# Fitting an antibody to a transposon-transfer assisting protein

One isoleucine stands out on a helix of our target, a bacterial transposon-transfer assisting protein: loops from both chains of the starting antibody Fv gather around it. Nearby lies a stretch rich in glutamates.

Target sequence: MNTFTNDEINLMCIYTTGTKDGLTDALTAMREYLEPEETELRDLTDSVLEKLEALSDEDFAKLELFPDFDE

Starting antibody: VH: QVQLVQSGAEVKKPGASVKVSCKASGYTFTRHYIHWVRQAPGQGLEWMGYIYPGDGDTKYAQNFQDRVTMTRDTSISTAYMELSRLRSDDTAVYYCARETRYLPMSRINYWGQGTTVTVSS VL: DIVMSQSPSSLSASVGDRVTITCKSSQSINYGGRRPAQLAWYQQKPGKSPKLLIYWVVFRASGVPDRFSGSGSGTDFTLTISSLQPEDFATYYCQQQYSGYTFGQGTKLEIK

This is the structural model for those sequences.
Amino acid sequence: MNTFTNDEINLMCIYTTGTKDGLTDALTAMREYLEPEETELRDLTDSVLEKLEALSDEDFAKLELFPDFDE
Amino acid sequence: QVQLVQSGAEVKKPGASVKVSCKASGYTFTRHYIHWVRQAPGQGLEWMGYIYPGDGDTKYAQNFQDRVTMTRDTSISTAYMELSRLRSDDTAVYYCARETRYLPMSRINYWGQGTTVTVSS
Amino acid sequence: DIVMSQSPSSLSASVGDRVTITCKSSQSINYGGRRPAQLAWYQQKPGKSPKLLIYWVVFRASGVPDRFSGSGSGTDFTLTISSLQPEDFATYYCQQQYSGYTFGQGTKLEIK
């Protein structure tokens, strides 16, 4: 079972749209806006993307990441 | 490599206006928000507003809304903040700062050197 | 407008100390669920521009040492320096970015 760190969970909670594919797309797009010196955020993002690729949609749903979107 | 260089110190009389410039380099000027923040002597940081240089869209803090104008000139990668009807309590250091934003995550991570504006009678 | 209140206003500490600075918002700035708040911390030394330390409560900005960490939710937020270094003596500001962009009034950290 893949284990996400607290930082990884926080990043996923910020970007999730409710599905694994939606989250993957959002993080891939965000990755394009990282400054060269932001190596730690880049490594965190890549770690999440790698773990998401190995995770089933069923196991993704079990993470219960859906934020409150009452903005 | 991102760099914001501000115009020099200003001395003004009450009732005048001041226009501070912020020249950006090392990135695509039109893709990132520029914030303006001031700090009176011995006081904390006070947010004034932002501009998006791509389309010129602005948002101002409520207490500045009738006196501040933020503009930009994309041909020289420069943002401007103009504060009108100056009074002595507008004496402060004025900073520009760049926001790096990847919706929804954002951070205000690059700051200019500051511009001292002194308003004295 | 959301008011941000910092405590303490000033504090004296020695090199090597663990230091905690708090920031309280006048209303909840949670997005709900597990999503962190839009809350940043800045360091400022005399005569210098502010430097971003922490954003979204928990993420360290580029080049910020591991001894700086952030936590909190709802209305109560904390910046922690786990082992104070000589270069950490400065004034610290929180800022909410949930509704507007208001700063706390600052906490001055002095050498004892």

All structures and binding effects here come from computation, not measurement. Antibody residues are marked HC (heavy chain) or LC (light chain) and numbered sequentially along each chain; unmarked residues belong to the target. Each round modifies the parent sequence, the best design so far.

## Round 1

Q: HC Arg107 forms a salt bridge with Glu38, and LC Pro36 rests against Asn10 and Ile14. Is changing HC arginine 107 to lysine and LC proline 36 to isoleucine likely to harm binding?

A: No, the pair is predicted to help, and both changes enter the parent sequence. Lysine keeps the bridge, isoleucine keeps Ile14, and LC Arg34 moves its hydrogen bonding to the backbone of Cys13 and Ile14. HC Tyr102 gains a bond to Glu38. The benefit may come through these neighbours.

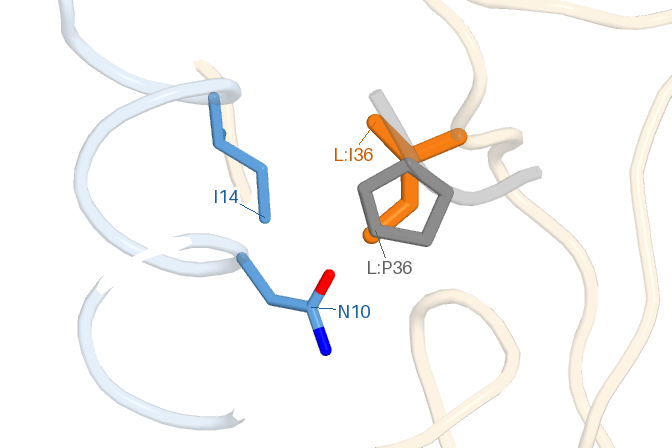
LC proline 36 (gray) to isoleucine (orange), with target Asn10 and Ile14 (blue). Throughout, dashed lines are the polar contacts of just the one model drawn; the text goes by what most predictions agree on, which may be fewer bonds.

## Round 2

Q: HC Tyr102 lies against Met30, Tyr33, Leu34 and Glu38, LC Arg34 bonds to target backbone, and LC Ile36 touches Ile14. Tighter or looser after HC tyrosine 102 to asparagine, LC arginine 34 to histidine and LC isoleucine 36 to leucine?

A: Much looser, by prediction, so the parent sequence stands. Asparagine keeps only Met30 of those four partners, and histidine loses the backbone bonds. Both probably lack the reach.

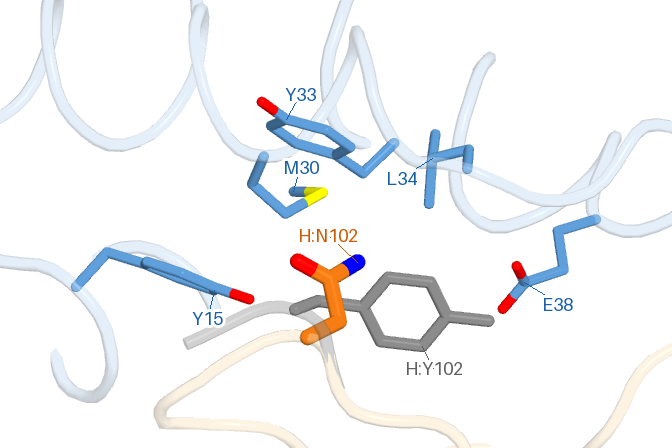
HC tyrosine 102 to asparagine, with Met30, Tyr33, Leu34 and Glu38.

## Round 3

Q: HC Thr100 grazes Glu35, LC Gly33 grazes Phe69, and LC Arg35 meets Pro67 and Asp68. Suppose we change HC threonine 100 to histidine, LC glycine 33 to methionine and LC arginine 35 to lysine. What happens?

A: Predicted binding hardly moves, and nothing is kept. Lysine preserves arginine's contacts, while histidine bonds to the Tyr33 backbone without evident net benefit.

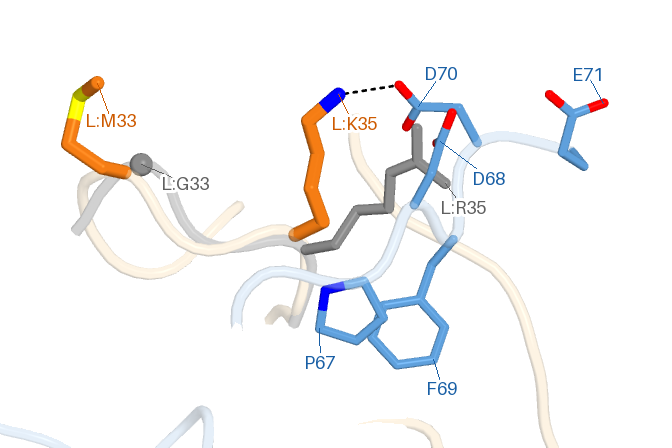
LC arginine 35 to lysine and LC glycine 33 to methionine, with Pro67, Asp68 and Phe69.

## Round 4

Q: HC Tyr110 bonds to Glu35 and Glu37, LC Arg34 holds the backbone of Cys13, Ile14 and Thr16, and LC Tyr55 brushes Leu41. How does predicted affinity respond to HC tyrosine 110 to tryptophan, LC arginine 34 to tyrosine and LC tyrosine 55 to phenylalanine?

A: It falls, and the changes are dropped. The bonds to Glu37 and to that backbone disappear. Tyrosine probably cannot replace arginine's several hydrogen-bond donors.

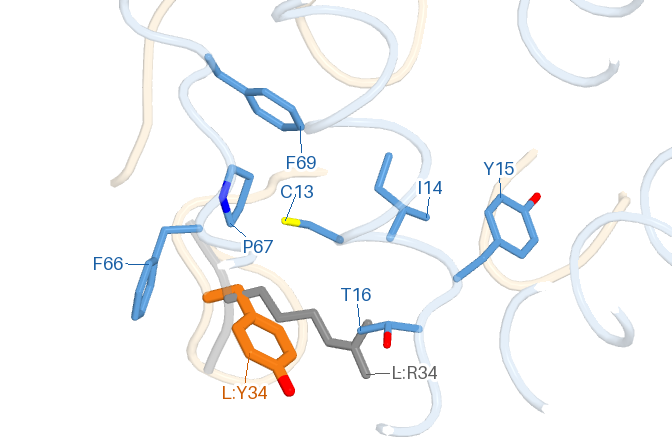
LC arginine 34 to tyrosine, with Cys13, Ile14, Thr16 and Pro67.

## Round 5

Q: HC Thr100 and LC Tyr55 skim Glu35 and Leu41 respectively, while LC Ser62 bonds to the Glu37 backbone. Are HC threonine 100 to valine, LC tyrosine 55 to tryptophan and LC serine 62 to glutamine expected to increase affinity?

A: Yes, an increase is expected, and all three carry forward. Tryptophan, in the framework, settles against Leu41. Glutamine bonds to Thr39 and the Glu40 backbone, while valine remains peripheral. Greater reach plausibly explains the gain.

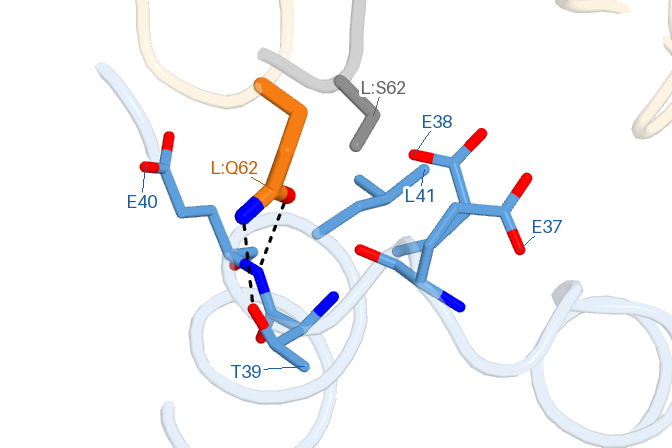
LC serine 62 to glutamine, with Glu37, Thr39 and Glu40.

## Round 6

Q: LC Trp55 covers Leu41; HC Tyr52 and LC Asn30 have no lasting target partner. Could HC tyrosine 52 to asparagine, LC asparagine 30 to serine and LC tryptophan 55 to tyrosine weaken the interaction?

A: Yes, modelled binding weakens greatly, and the set is discarded. The restored tyrosine scarcely reaches Leu41, and HC Tyr102 loses it too. Poorer packing there is a likely cause, though the other changes may act indirectly.

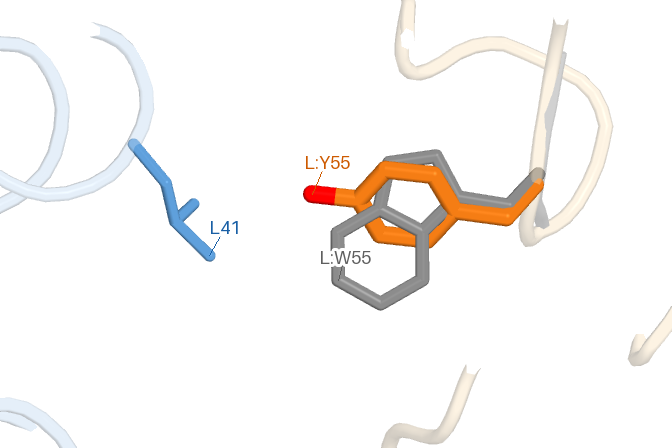
LC tryptophan 55 to tyrosine, with Leu41.

## Round 7

Q: HC His32 brushes Glu35, HC Arg98 pairs with its charge, and HC Tyr102 bonds to its backbone and to Glu38. Are HC histidine 32 to tyrosine, HC arginine 98 to lysine and HC tyrosine 102 to phenylalanine likely to be harmful?

A: Yes, harm is predicted, so none stays. Lysine keeps the salt bridge and the new tyrosine bonds to Glu35, but phenylalanine loses both of those hydrogen bonds. Its missing hydroxyl may contribute.

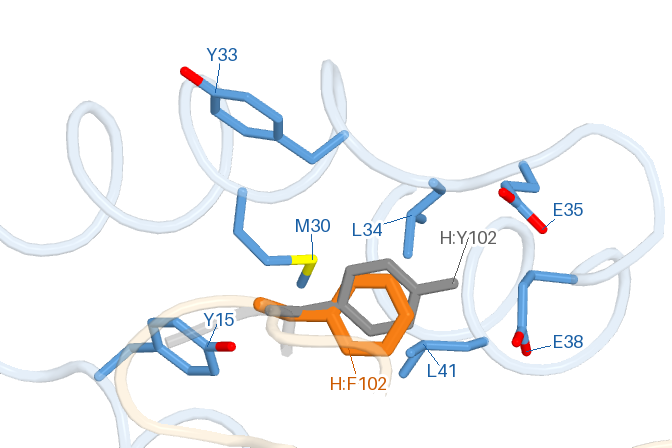
HC tyrosine 102 to phenylalanine, with Tyr33, Glu35 and Glu38.

## Round 8

Q: HC Tyr102 bonds to Glu35 and Glu38, LC Arg34 grips the backbone around Ile14, and LC Val58 touches Asn10. Tighter or looser after HC tyrosine 102 to phenylalanine, LC arginine 34 to isoleucine and LC valine 58 to threonine?

A: Looser, as computed; the parent sequence remains. Threonine gains a bond to Asn10, apparently too little to offset those lost at the other two positions.

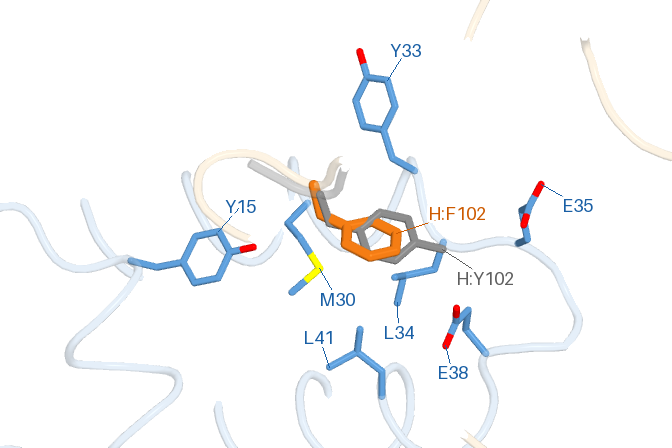
HC tyrosine 102 to phenylalanine, with Met30, Leu34, Glu38 and Leu41.

## Round 9

Q: HC Leu103 only grazes Tyr15, whereas LC Arg34 adds packing against Cys13 and Phe66 to its backbone bonds. Suppose we introduce HC leucine 103 to glycine and LC arginine 34 to glycine. What happens to binding?

A: It is predicted to weaken sharply, and neither is retained. The arginine's network vanishes, and glycines may also loosen both loops.

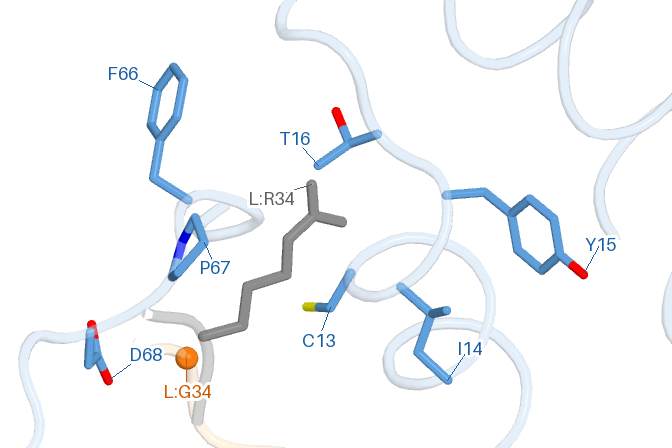
LC arginine 34 to glycine, with Cys13, Ile14, Thr16 and Phe66.

## Round 10

Q: HC Tyr102 bonds to Glu35 and Glu38, HC Pro104 sits on Ile14 and Tyr15, and LC Val58 meets Asn10. What becomes of predicted affinity after HC tyrosine 102 to phenylalanine, HC proline 104 to isoleucine and LC valine 58 to asparagine?

A: It holds steady, and the parent sequence stays. Phenylalanine and isoleucine preserve the packing, while HC Leu103 gains Ala29, Met30 and Tyr33. That extra burial may compensate for the lost hydroxyl.

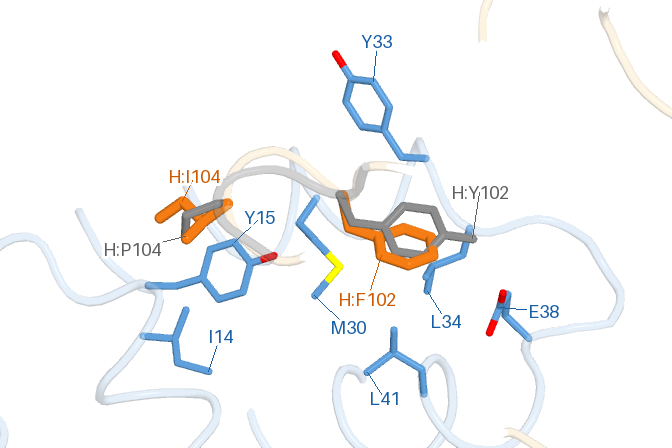
HC tyrosine 102 to phenylalanine and HC proline 104 to isoleucine, with Ile14, Tyr15, Met30 and Tyr33.

## Round 11

Q: HC Val100 skims Glu35, LC Tyr31 skims Ile14, and LC Trp55 presses on Leu41. Should we expect higher affinity from HC valine 100 to leucine, LC tyrosine 31 to arginine and LC tryptophan 55 to methionine?

A: No, a large decrease is expected, and all are dropped. Leucine packs against Glu35, but methionine hardly meets Leu41, and LC Arg34 loses its Cys13 bond. Either loss could matter.

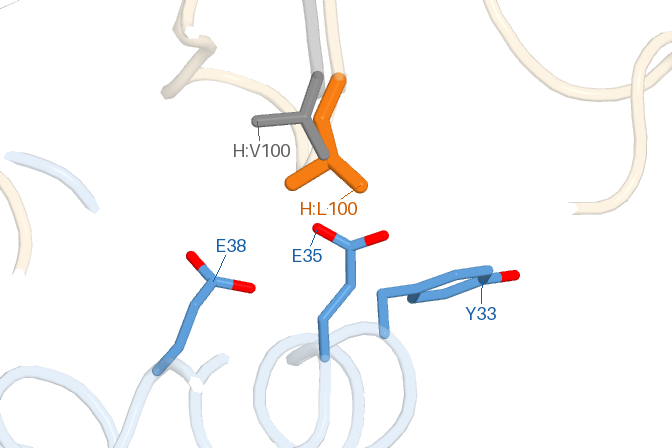
HC valine 100 to leucine, with Tyr33, Glu35 and Glu38.

## Round 12

Q: HC His32 brushes Glu35, HC Pro104 contacts Ile14 and Tyr15, and LC Trp55 covers Leu41. Could HC histidine 32 to leucine, HC proline 104 to alanine and LC tryptophan 55 to methionine weaken the interaction?

A: Yes, predicted binding drops steeply, so none is adopted. Leucine makes no lasting contact, and alanine and methionine only graze their partners, suggesting that two hydrophobic spots are left underfilled.

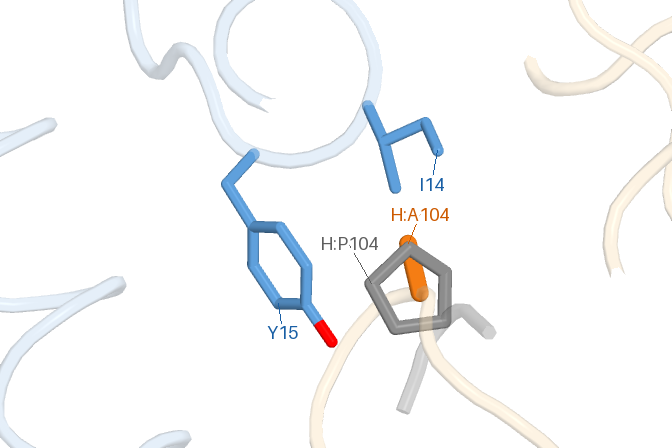
HC proline 104 to alanine, with Ile14 and Tyr15.

## Round 13

Q: HC His32 lies at the edge of Glu35, and LC Gln97 has no stable target contact. Are HC histidine 32 to glutamine and LC glutamine 97 to alanine likely to be harmful?

A: No, they are predicted to be neutral, and the parent sequence stands. Neither replacement engages the target, so there is probably little to lose.

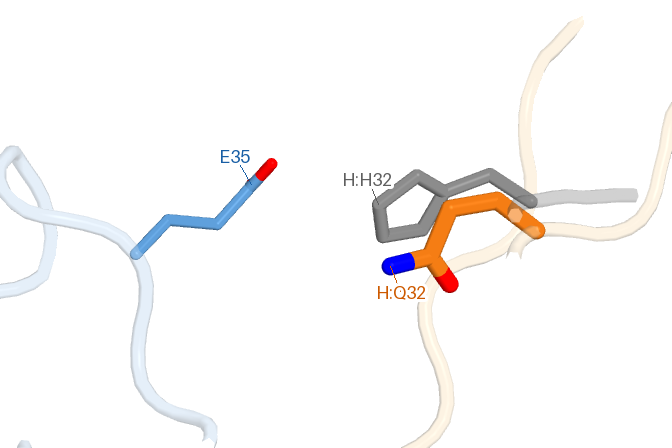
HC histidine 32 to glutamine, with Glu35.

## Round 14

Q: HC Arg98 pairs with Glu35, LC Phe59 nestles among Asn10, Leu11, Ile14 and Leu44, and LC Ala61 grazes Glu40. Tighter or looser after HC arginine 98 to glycine, LC phenylalanine 59 to tyrosine and LC alanine 61 to isoleucine?

A: Far looser in the prediction; nothing carries forward. Tyrosine bonds to the Asp7 and Leu11 backbone but gives up Ile14. The salt bridge and neighbouring bonds to Glu40 also go, and together these losses probably outweigh the gains.

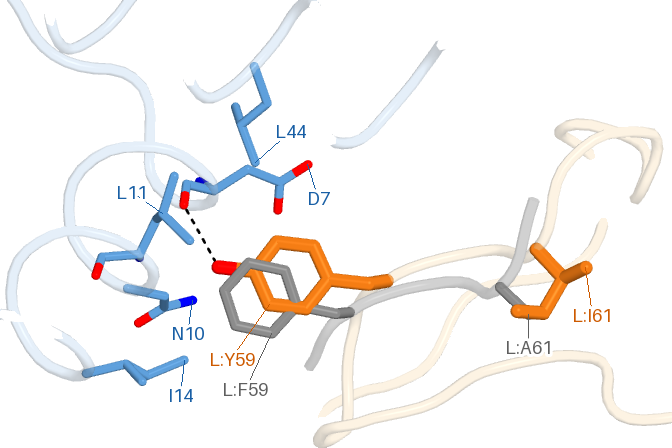
LC phenylalanine 59 to tyrosine and LC alanine 61 to isoleucine, with Asp7, Leu11, Ile14 and Leu44.

## Round 15

Q: HC Lys107 pairs with Glu38, LC Ile36 touches Ile14, and LC Gln62 bonds to Thr39 and Glu40. Suppose we change HC lysine 107 to isoleucine, LC isoleucine 36 to phenylalanine and LC glutamine 62 to serine. What follows?

A: Modelled binding weakens greatly, and the set is rejected. Phenylalanine adds packing, but the salt bridges to Glu38 and Glu35 disappear along with glutamine's bonds. Releasing the acidic stretch is the likely cost.

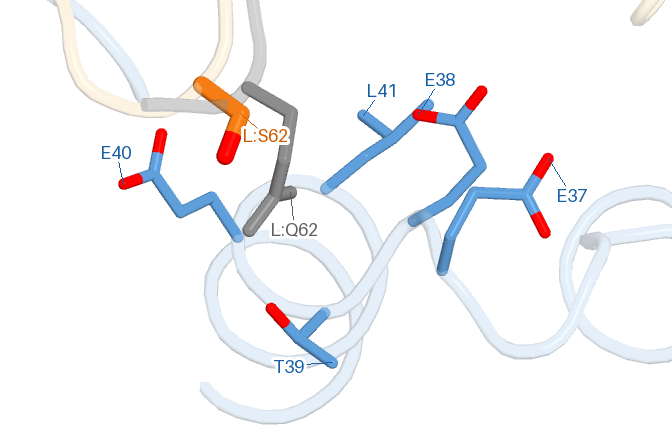
LC glutamine 62 to serine, with Glu38, Thr39 and Glu40.

## Round 16

Q: HC Tyr110 bonds to Glu37, LC Gln38 has no lasting target partner, and LC Ala61 brushes Glu40. How does predicted affinity respond to HC tyrosine 110 to aspartate, LC glutamine 38 to asparagine and LC alanine 61 to lysine?

A: It rises, and all three are kept. None of the new residues holds the target, so their own contacts do not explain this. Elsewhere, HC His32 gains a bond to Glu35 and LC Gln62 one to the Glu37 backbone, hinting at an indirect effect.

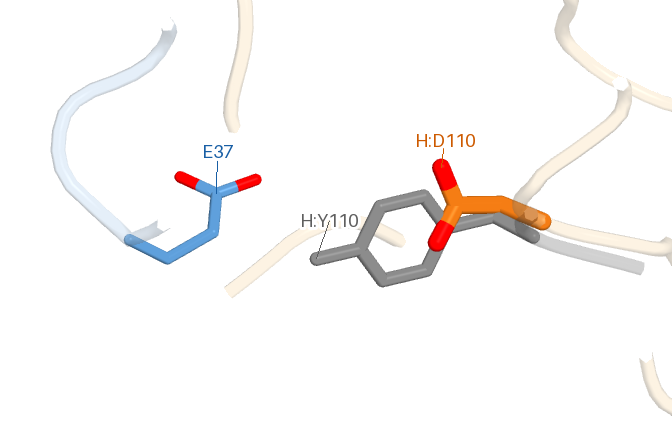
HC tyrosine 110 to aspartate, with Glu37.

## What this target wants

The best design combines rounds 1, 5 and 16. It is predicted to bind far better than the start, with a confidently modelled interface.

Final antibody: VH: QVQLVQSGAEVKKPGASVKVSCKASGYTFTRHYIHWVRQAPGQGLEWMGYIYPGDGDTKYAQNFQDRVTMTRDTSISTAYMELSRLRSDDTAVYYCAREVRYLPMSKINDWGQGTTVTVSS VL: DIVMSQSPSSLSASVGDRVTITCKSSQSINYGGRRIANLAWYQQKPGKSPKLLIWWVVFRKQGVPDRFSGSGSGTDFTLTISSLQPEDFATYYCQQQYSGYTFGQGTKLEIK

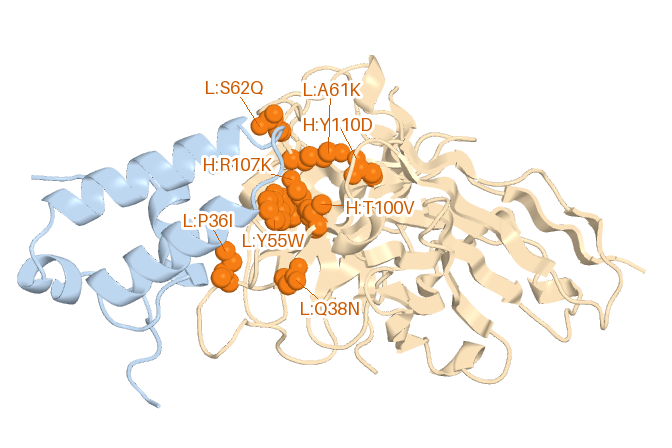
The final complex, with the target pale blue, the antibody pale orange and side chains that differ from the start as orange spheres.

The predictions favor hydrophobic cover around Ile14 and Tyr15, supplied by HC Pro104, HC Met105, LC Ile36, LC Trp56 and LC Phe59, and a broad ring, LC Trp55, against Leu41. At HC position 102 they favor an aromatic beside Met30 and Tyr33, preferably tyrosine, although phenylalanine is tolerated in one combination.

For polar contacts, they favor positive HC Arg98 and HC Lys107 facing Glu35, Glu37 and Glu38, and long hydrogen-bond donors, LC Arg34 and LC Gln62, reaching the target backbone. They argue against shortening these side chains, removing their charges or trimming the hydrophobic cover. Because every round combines changes, each single-position preference remains an inference.